# Designing a minibinder against a Parafrankia monooxygenase

The target was the antibiotic biosynthesis monooxygenase of Parafrankia sp. EUN1f, or possibly one domain of it.

Target sequence: MSSVIIVHYKVKPGFEEHVAHSLARMVEPTRAEPGNLAYNVCRSPQDPAVFAIYEEYVDAAAVTAHASSDYFEHWLKNETLPYLEERRRHDLVAL

Starting binder, 94 residues: SNKNYSEEDKKKTLEFLKEFLPLIKELIKKVKSPLVRRILEIYYLGFERRANNVSIVIHAARQLIKILKKLAPEHAELIDKMEKAFNKLMKALQ

Modelled complex:
């Protein structure tokens, strides 16, 4: 069964476009990972501070490989997480 | 992205994989961590499945070397051989 991650972010006021840029930089390198099956960055049409990401990986080891990458450290850890007011993550398996 | 790689570049990439894949197999045999072993297996299969896509091979090889330096630094000798093979490919693709 594949590993699915759904995250929801609420961005601090004033940092919406910074986070949008940073998350956009994650898309191509993540989709090129051997273990990635999906990586969809989404933004609310009603609230520009609200983002969601749907991620799918072959298994939990592939998730660890993703989290160990330099682009994860730079664009997610350093350029996204500090600018969040709220975050929520669901770790799931695909049926 | 796969940007205008020639048939000669694909050939160079396949020759790289003839050197790189056996190093991954050797590391699979030696690592103690089931997590690291599984990552290596995922990447090995990915290289086999996408061997004709130069951009994907470059990205995956670069990423795997960086992952191993973080998660399996005790295997530096094999990682160095992998990195040397990768650097040789990158020089050949210039």
């Amino acid at each position: 069964m594949s590993s699915v991650i759904i995250v929801h972010y609420k961005v601090k006021p004033g940092f919406e476009e910074h986070v949008a840029h940073s998350l956009a930089r994650m898309v191509e390198p993540t989709r090129a990972e051997p273990g990635n099956l999906a990586y969809n960055v989404c933004r609310s049409p009603q609230d520009p501070a609200v983002f969601a990401i749907y991620e799918e990986y072959v298994d939990a080891a592939a998730v660890t490989a993703h989290a160990s990458s330099d682009y994860f450290e730079h664009w997610l850890k350093n350029e996204t997480l500090p600018y969040l007011e709220e975050r929520r993550r669901h770790d799931l398996v695909a049926l | 992205s796969n940007k205008n790689y020639s048939e000669e570049d694909k050939k160079k990439t396949l020759e790289f994989l003839k050197e790189f894949l056996p190093l991954i197999k050797e590391l699979i045999k030696k690592v103690k961590s089931p997590l690291v072993r599984r990552i290596l297996e995922i990447y090995y299969l990915g290289f086999e499945r996408r061997a004709n896509n130069v951009s994907i091979v470059i990205h995956a090889a670069r990423q795997l070397i960086k992952i191993l330096k973080k998660l399996a630094p005790e295997h530096a000798e094999l990682i160095d051989k992998m990195e040397k093979a990768f650097n040789k490919l990158m020089k050949a693709l210039q």

The site on the target comprised a helix and loop spanning Glu28 to Gly35, and a second, largely helical stretch from Val58 to Glu73. The binder faced it with helices 2 and 3. Every structure and outcome here came from a computational prediction, with nothing measured in the laboratory. Each variant was compared with the parent sequence, meaning the best design up to that point.

## 1. Leu35Val + Tyr44His

With these helix 2 mutations, the modelled interface improved. Binder Val35 rested against target Ala61 and Thr64, as leucine had, while binder position 44 had no stable target contact before or after. The contacts did not explain the gain, and neither mutation could be credited alone. This variant became the parent sequence.

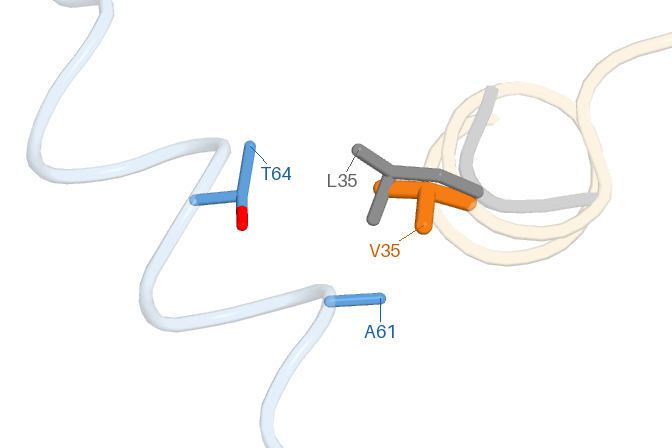
Leu35Val beside target Ala61 and Thr64, with the old side chain gray, the new one orange and target residues blue. Dashes in these pictures mark polar contacts in a single prediction; only those that persist from model to model count as bonds in the text.

## 2. His59Phe

This helix 3 mutation left the modelled interface about level. Phenylalanine preserved the binder histidine's packing against target Pro29, Ala32 and Tyr71, but could not form its hydrogen bond to the Pro29 backbone. That bond appeared dispensable when another ring filled the space. The parent sequence was retained.

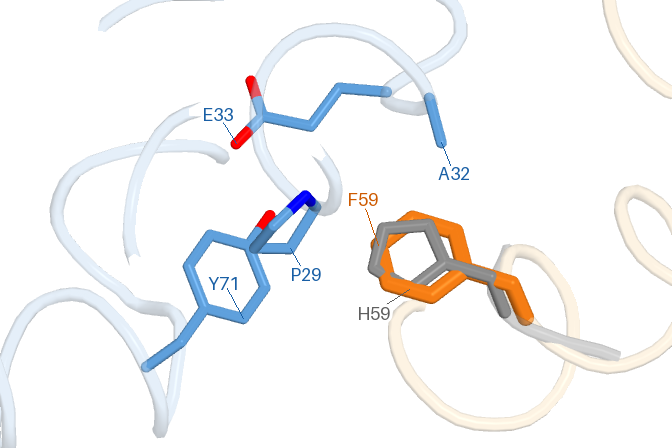
His59Phe with target Pro29, Ala32, Glu33 and Tyr71.

## 3. Ile39Glu + His59Leu

The modelled interface deteriorated severely, and the binder could no longer be placed reliably. Binder Ile39, on helix 2, had covered target Ala61, Thor64 and Ala65, a mostly nonpolar patch where burying a carboxylate would probably be costly. Leucine also removed the ring at binder position 59. Either mutation could have been responsible, and the pair was dropped.

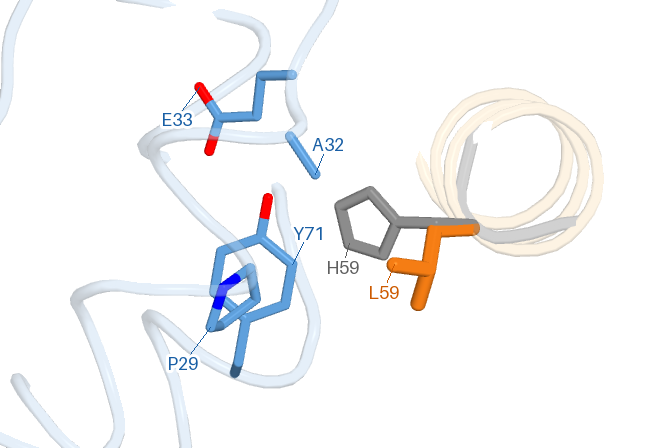
His59Leu, superimposed on the parent's pose, with target Pro29, Ala32, Glu33 and Tyr71.

## 4. Tyr43Leu

Tyr43Leu caused a large deterioration, leaving no trustworthy model of the complex. The binder's tyrosine, on helix 2, had lain against target Pro34. Aromatic faces pair well with proline rings, and a branched leucine may have been unable to supply that flat surface. Tyrosine stayed.

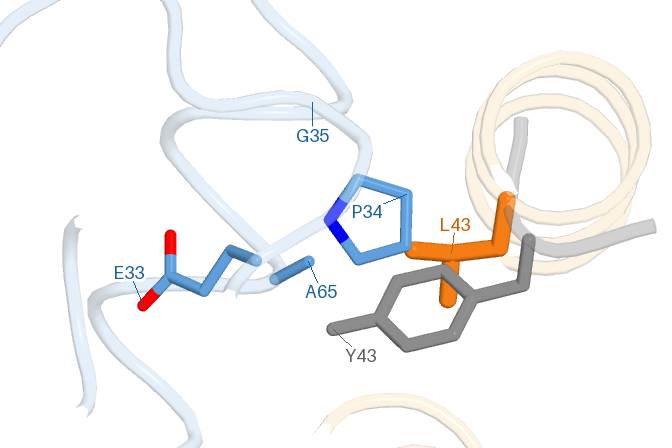
Tyr43Leu with target Glu33, Pro34, Gly35 and Ala65.

## 5. Arg38Pro

With proline here, the modelled interface deteriorated sharply and the binder's position became uncertain. Binder Arg38 had contacted target Ala61 and formed a salt bridge with target Asp59. Proline removed the charge and, lacking a backbone NH, may also have distorted helix 2. It was not carried forward.

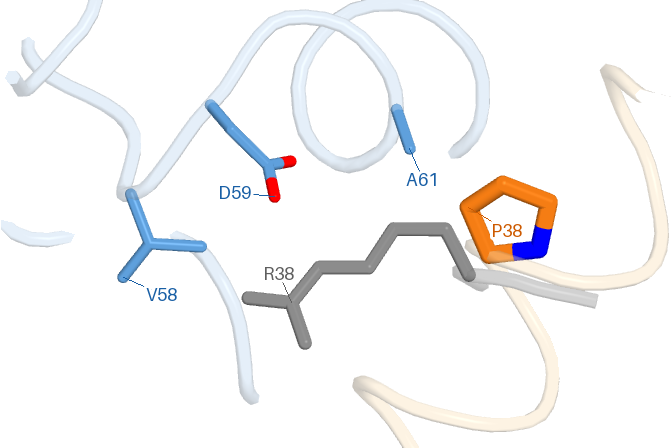
Arg38Pro with target Val58, Asp59 and Ala61.

## 6. Gln63Leu

The modelled interface was essentially unchanged by Gln63Leu. On binder helix 3, glutamine had touched target Ser69 and Tyr71, whereas leucine reached only Ser69. The Tyr71 contact apparently mattered little in this background, and a more hydrophobic side chain brought no advantage. Glutamine remained.

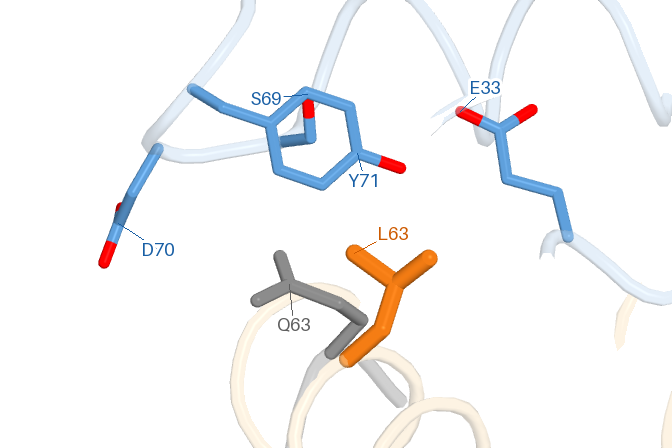
Gln63Leu with target Glu33, Ser69, Asp70 and Tyr71.

## 7. Ala60Gln

Ala60Gln improved the modelled interface. The binder's alanine, on helix 3, had simply touched target Pro34. Glutamine kept that contact and added a hydrogen bond to the backbone of target Ala32. Its longer side chain ends in an amide suited to exposed backbone groups, which plausibly explained the gain. The mutation joined the parent sequence.

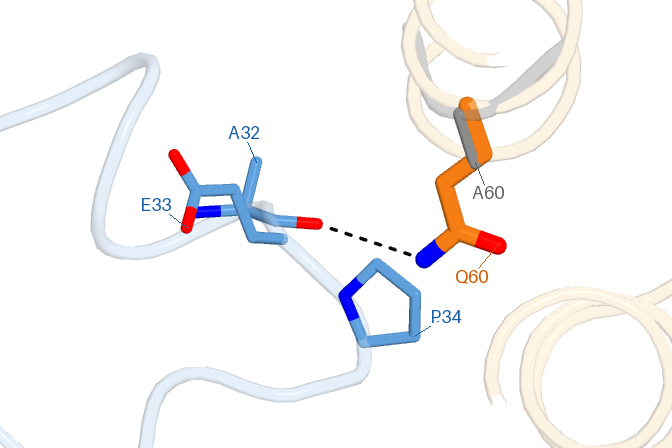
Ala60Gln with target Ala32, Glu33 and Pro34.

## 8. Lys66Val

The modelled interface improved with this helix 3 mutation. Binder Lys66 had formed a salt bridge with target Asp70; valine gave that up, but stayed against Asp70 and also touched target Ser69.

Nearby, binder His59 left target Pro29 and Tyr71 for Glu28, while binder Gln63 gained a hydrogen bond to the Pro29 backbone and contact with target Glu33. A compact side chain may have fitted better than a flexible lysine, whose salt bridge could be worth little if exposed to water. Val66 was carried forward.

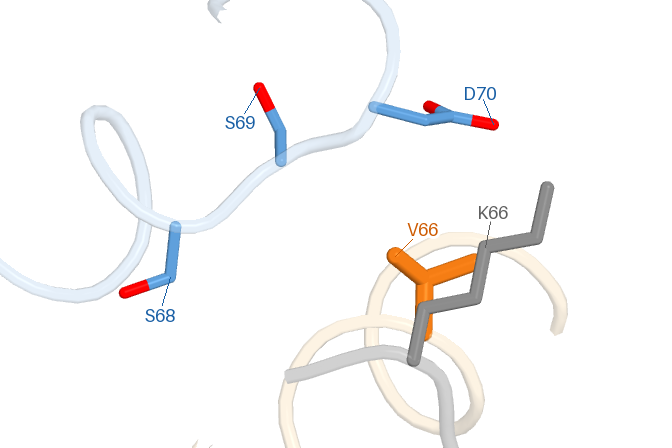
Lys66Val with target Ser68, Ser69 and Asp70.

## 9. Val35Gln + Ile42Leu

Together, these helix 2 mutations made no appreciable difference to the modelled interface. Binder Gln35 still met target Ala61 and Thr64, adding a hydrogen bond to Thr64. Binder Leu42 kept isoleucine's contacts with target Val58 and Ala62 but lost Pro34. Elsewhere, binder His59 returned to target Pro29 and Tyr71, and binder Gln63 lost its Pro29 bond. Gains and losses may have cancelled, and neither mutation was adopted.

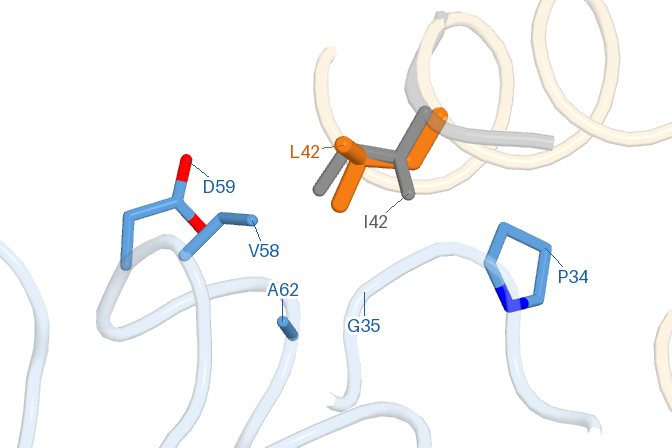
Ile42Leu with target Pro34, Gly35, Val58, Asp59 and Ala62.

## 10. Val35Lys

Val35Lys left the modelled interface much as it was. Like valine, the binder's lysine lay along target Ala61 and Thr64, and like glutamine it formed a hydrogen bond to Thr64. The position therefore seemed tolerant of long polar side chains, without rewarding the extra bond. Valine was kept.

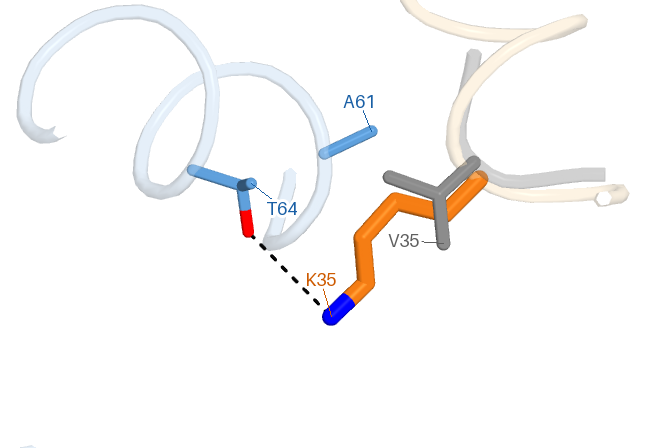
Val35Lys with target Ala61 and Thr64.

## 11. Ile56Val

The modelled interface held steady with Ile56Val. The binder's isoleucine, on helix 3, had reached target Ala32, while valine, shorter by a carbon, made no consistent target contact. This suggested that the Ala32 contact was peripheral. The parent sequence stood.

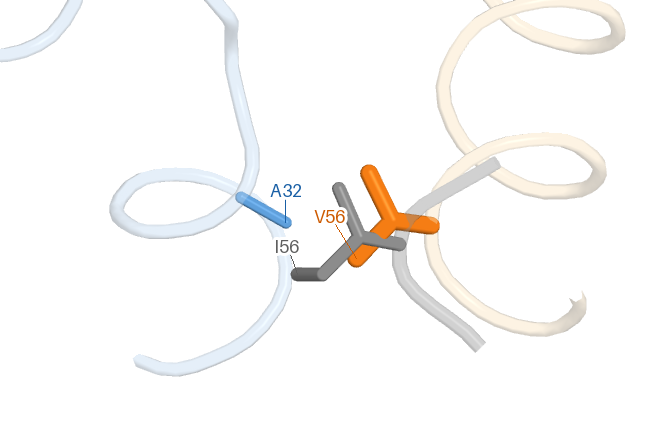
Ile56Val with target Ala32.

## 12. Ile39Phe

Under Ile39Phe, the modelled interface deteriorated. The binder's new ring still touched target Ala61 and Ala65, but lost isoleucine's contact with Thr64. Since both side chains are hydrophobic, shape was the likely problem: a branched chain may follow this helical surface better than a rigid ring. Isoleucine was retained.

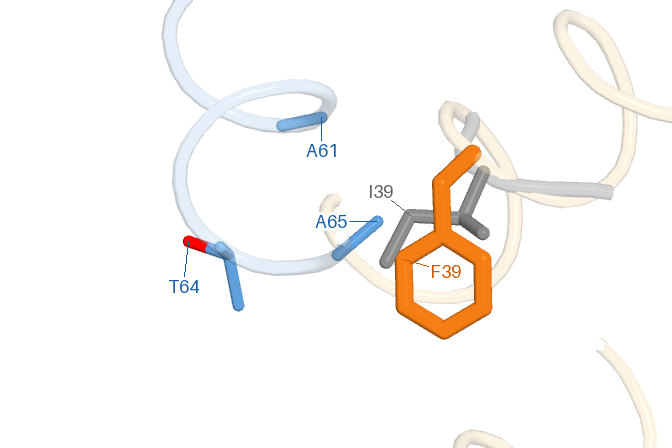
Ile39Phe with target Ala61, Thr64 and Ala65.

## 13. Gly46Ile

A steep deterioration of the modelled interface followed Gly46Ile. Binder Gly46, on helix 2, had only grazed target Pro34. Isoleucine pressed directly against it, and binder Gln63 gained a hydrogen bond to target Asp70. However, binder Ile42, Ile56 and His59 lost target Val58, Ala32 and Glu28, respectively. The added bulk probably wedged the surfaces out of their close fit. Glycine stayed.

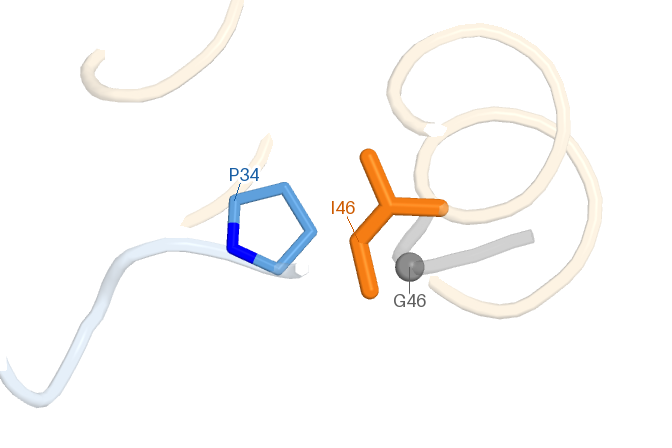
Gly46Ile with target Pro34.

## 14. Val35Tyr + Ile42Phe

This pair made the modelled interface deteriorate greatly. Binder Tyr35 kept target Ala61 but exchanged Thr64 for target Ala60. Binder Phe42 kept target Pro34 and Ala62 and spread onto Gly35, Ala61 and Ala65, but left Val58. Binder Ile39 also lost target Thr64. The larger rings may have displaced helix 2 despite their wider reach, although their separate effects were unknown. Neither was kept.

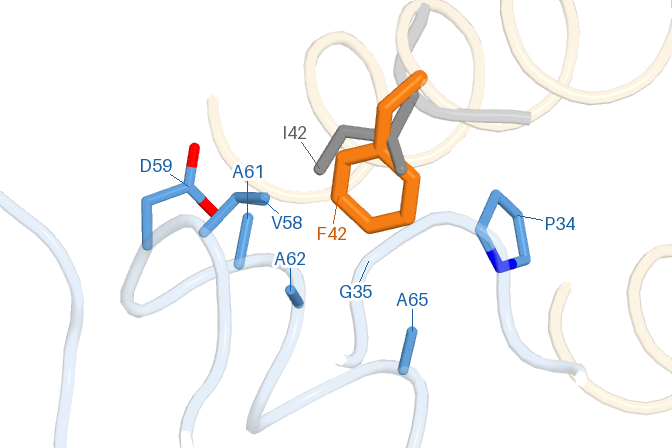
Ile42Phe with target Pro34, Gly35, Val58, Asp59, Ala61, Ala62 and Ala65.

## 15. Arg38Met

The modelled interface deteriorated drastically with Arg38Met. The binder's methionine still touched target Ala61, but all contact with target Asp59 disappeared, including the salt bridge. Unlike proline, methionine suits a helix, so this variant pointed more directly to the importance of the charge pair. Arginine remained.

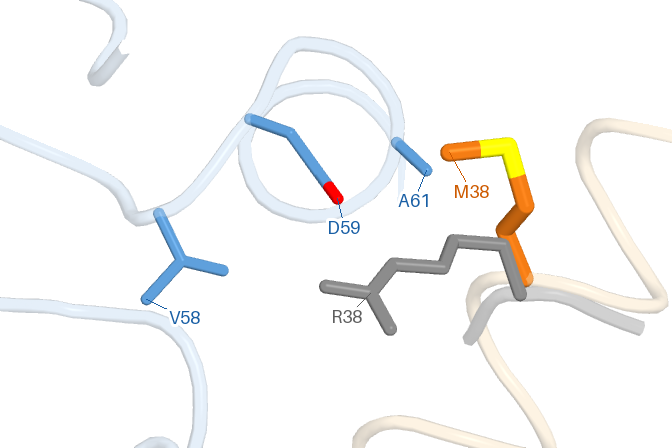
Arg38Met with target Val58, Asp59 and Ala61.

## 16. Tyr43Phe + Val66Lys

These mutations brought a deterioration of the modelled interface. Binder Phe43 lay against target Pro34, as tyrosine had. Binder Lys66 restored the salt bridge to target Asp70 but lost Ser69. Undoing the gain of variant 8 could have accounted for the result, though a cost from removing tyrosine's hydroxyl could not be excluded. The pair was discarded.

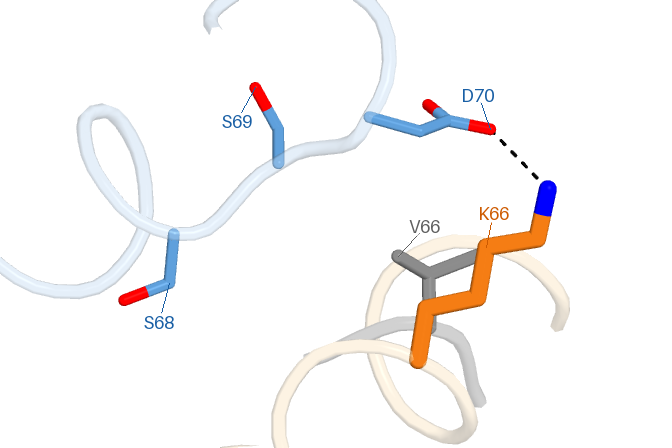
Val66Lys with target Ser68, Ser69 and Asp70.

## The final design

The best design was variant 8, carrying Leu35Val + Tyr44His + Ala60Gln + Lys66Val. Its modelled interface was predicted with confidence and had improved greatly over the start.

Final sequence: SNKNYSEEDKKKTLEFLKEFLPLIKELIKKVKSPVVRRILEIYHLGFERRANNVSIVIHQARQLIVILKKLAPEHAELIDKMEKAFNKLMKALQ

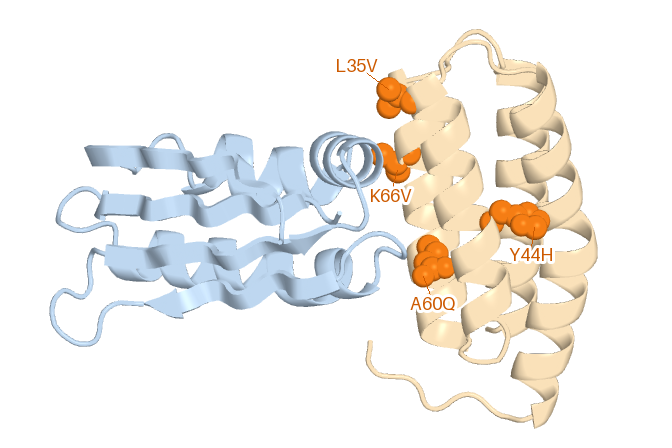
The final complex, with the target pale blue, the binder pale orange and side chains differing from the start as orange spheres.

## What this target wants from a binder

On binder helix 2, the predictions favored Arg38 paired with target Asp59, and branched hydrophobic side chains at 39 and 42 over target Val58, Ala61, Ala62 and Ala65. Opposite target Pro34, they favored tyrosine at binder position 43, probably for its ring, and the room left by Gly46.

On binder helix 3, they favored Gln60 bonding to the backbone of target Ala32, and a compact Val66 beside target Ser69 and Asp70. Binder Ile67 and Lys70 also met the target around Ser68, but were never varied. Binder positions 35, 56, 59 and 63 tolerated some substitutions without benefit.

The predictions argued against removing the charge at binder position 38, or placing phenylalanine at 39, leucine at 43 or bulk at 46. Ile39Glu + His59Leu and Val35Tyr + Ile42Phe were disfavored as pairs. Overall, they favored close fit and well-placed polar groups over simply adding contacts.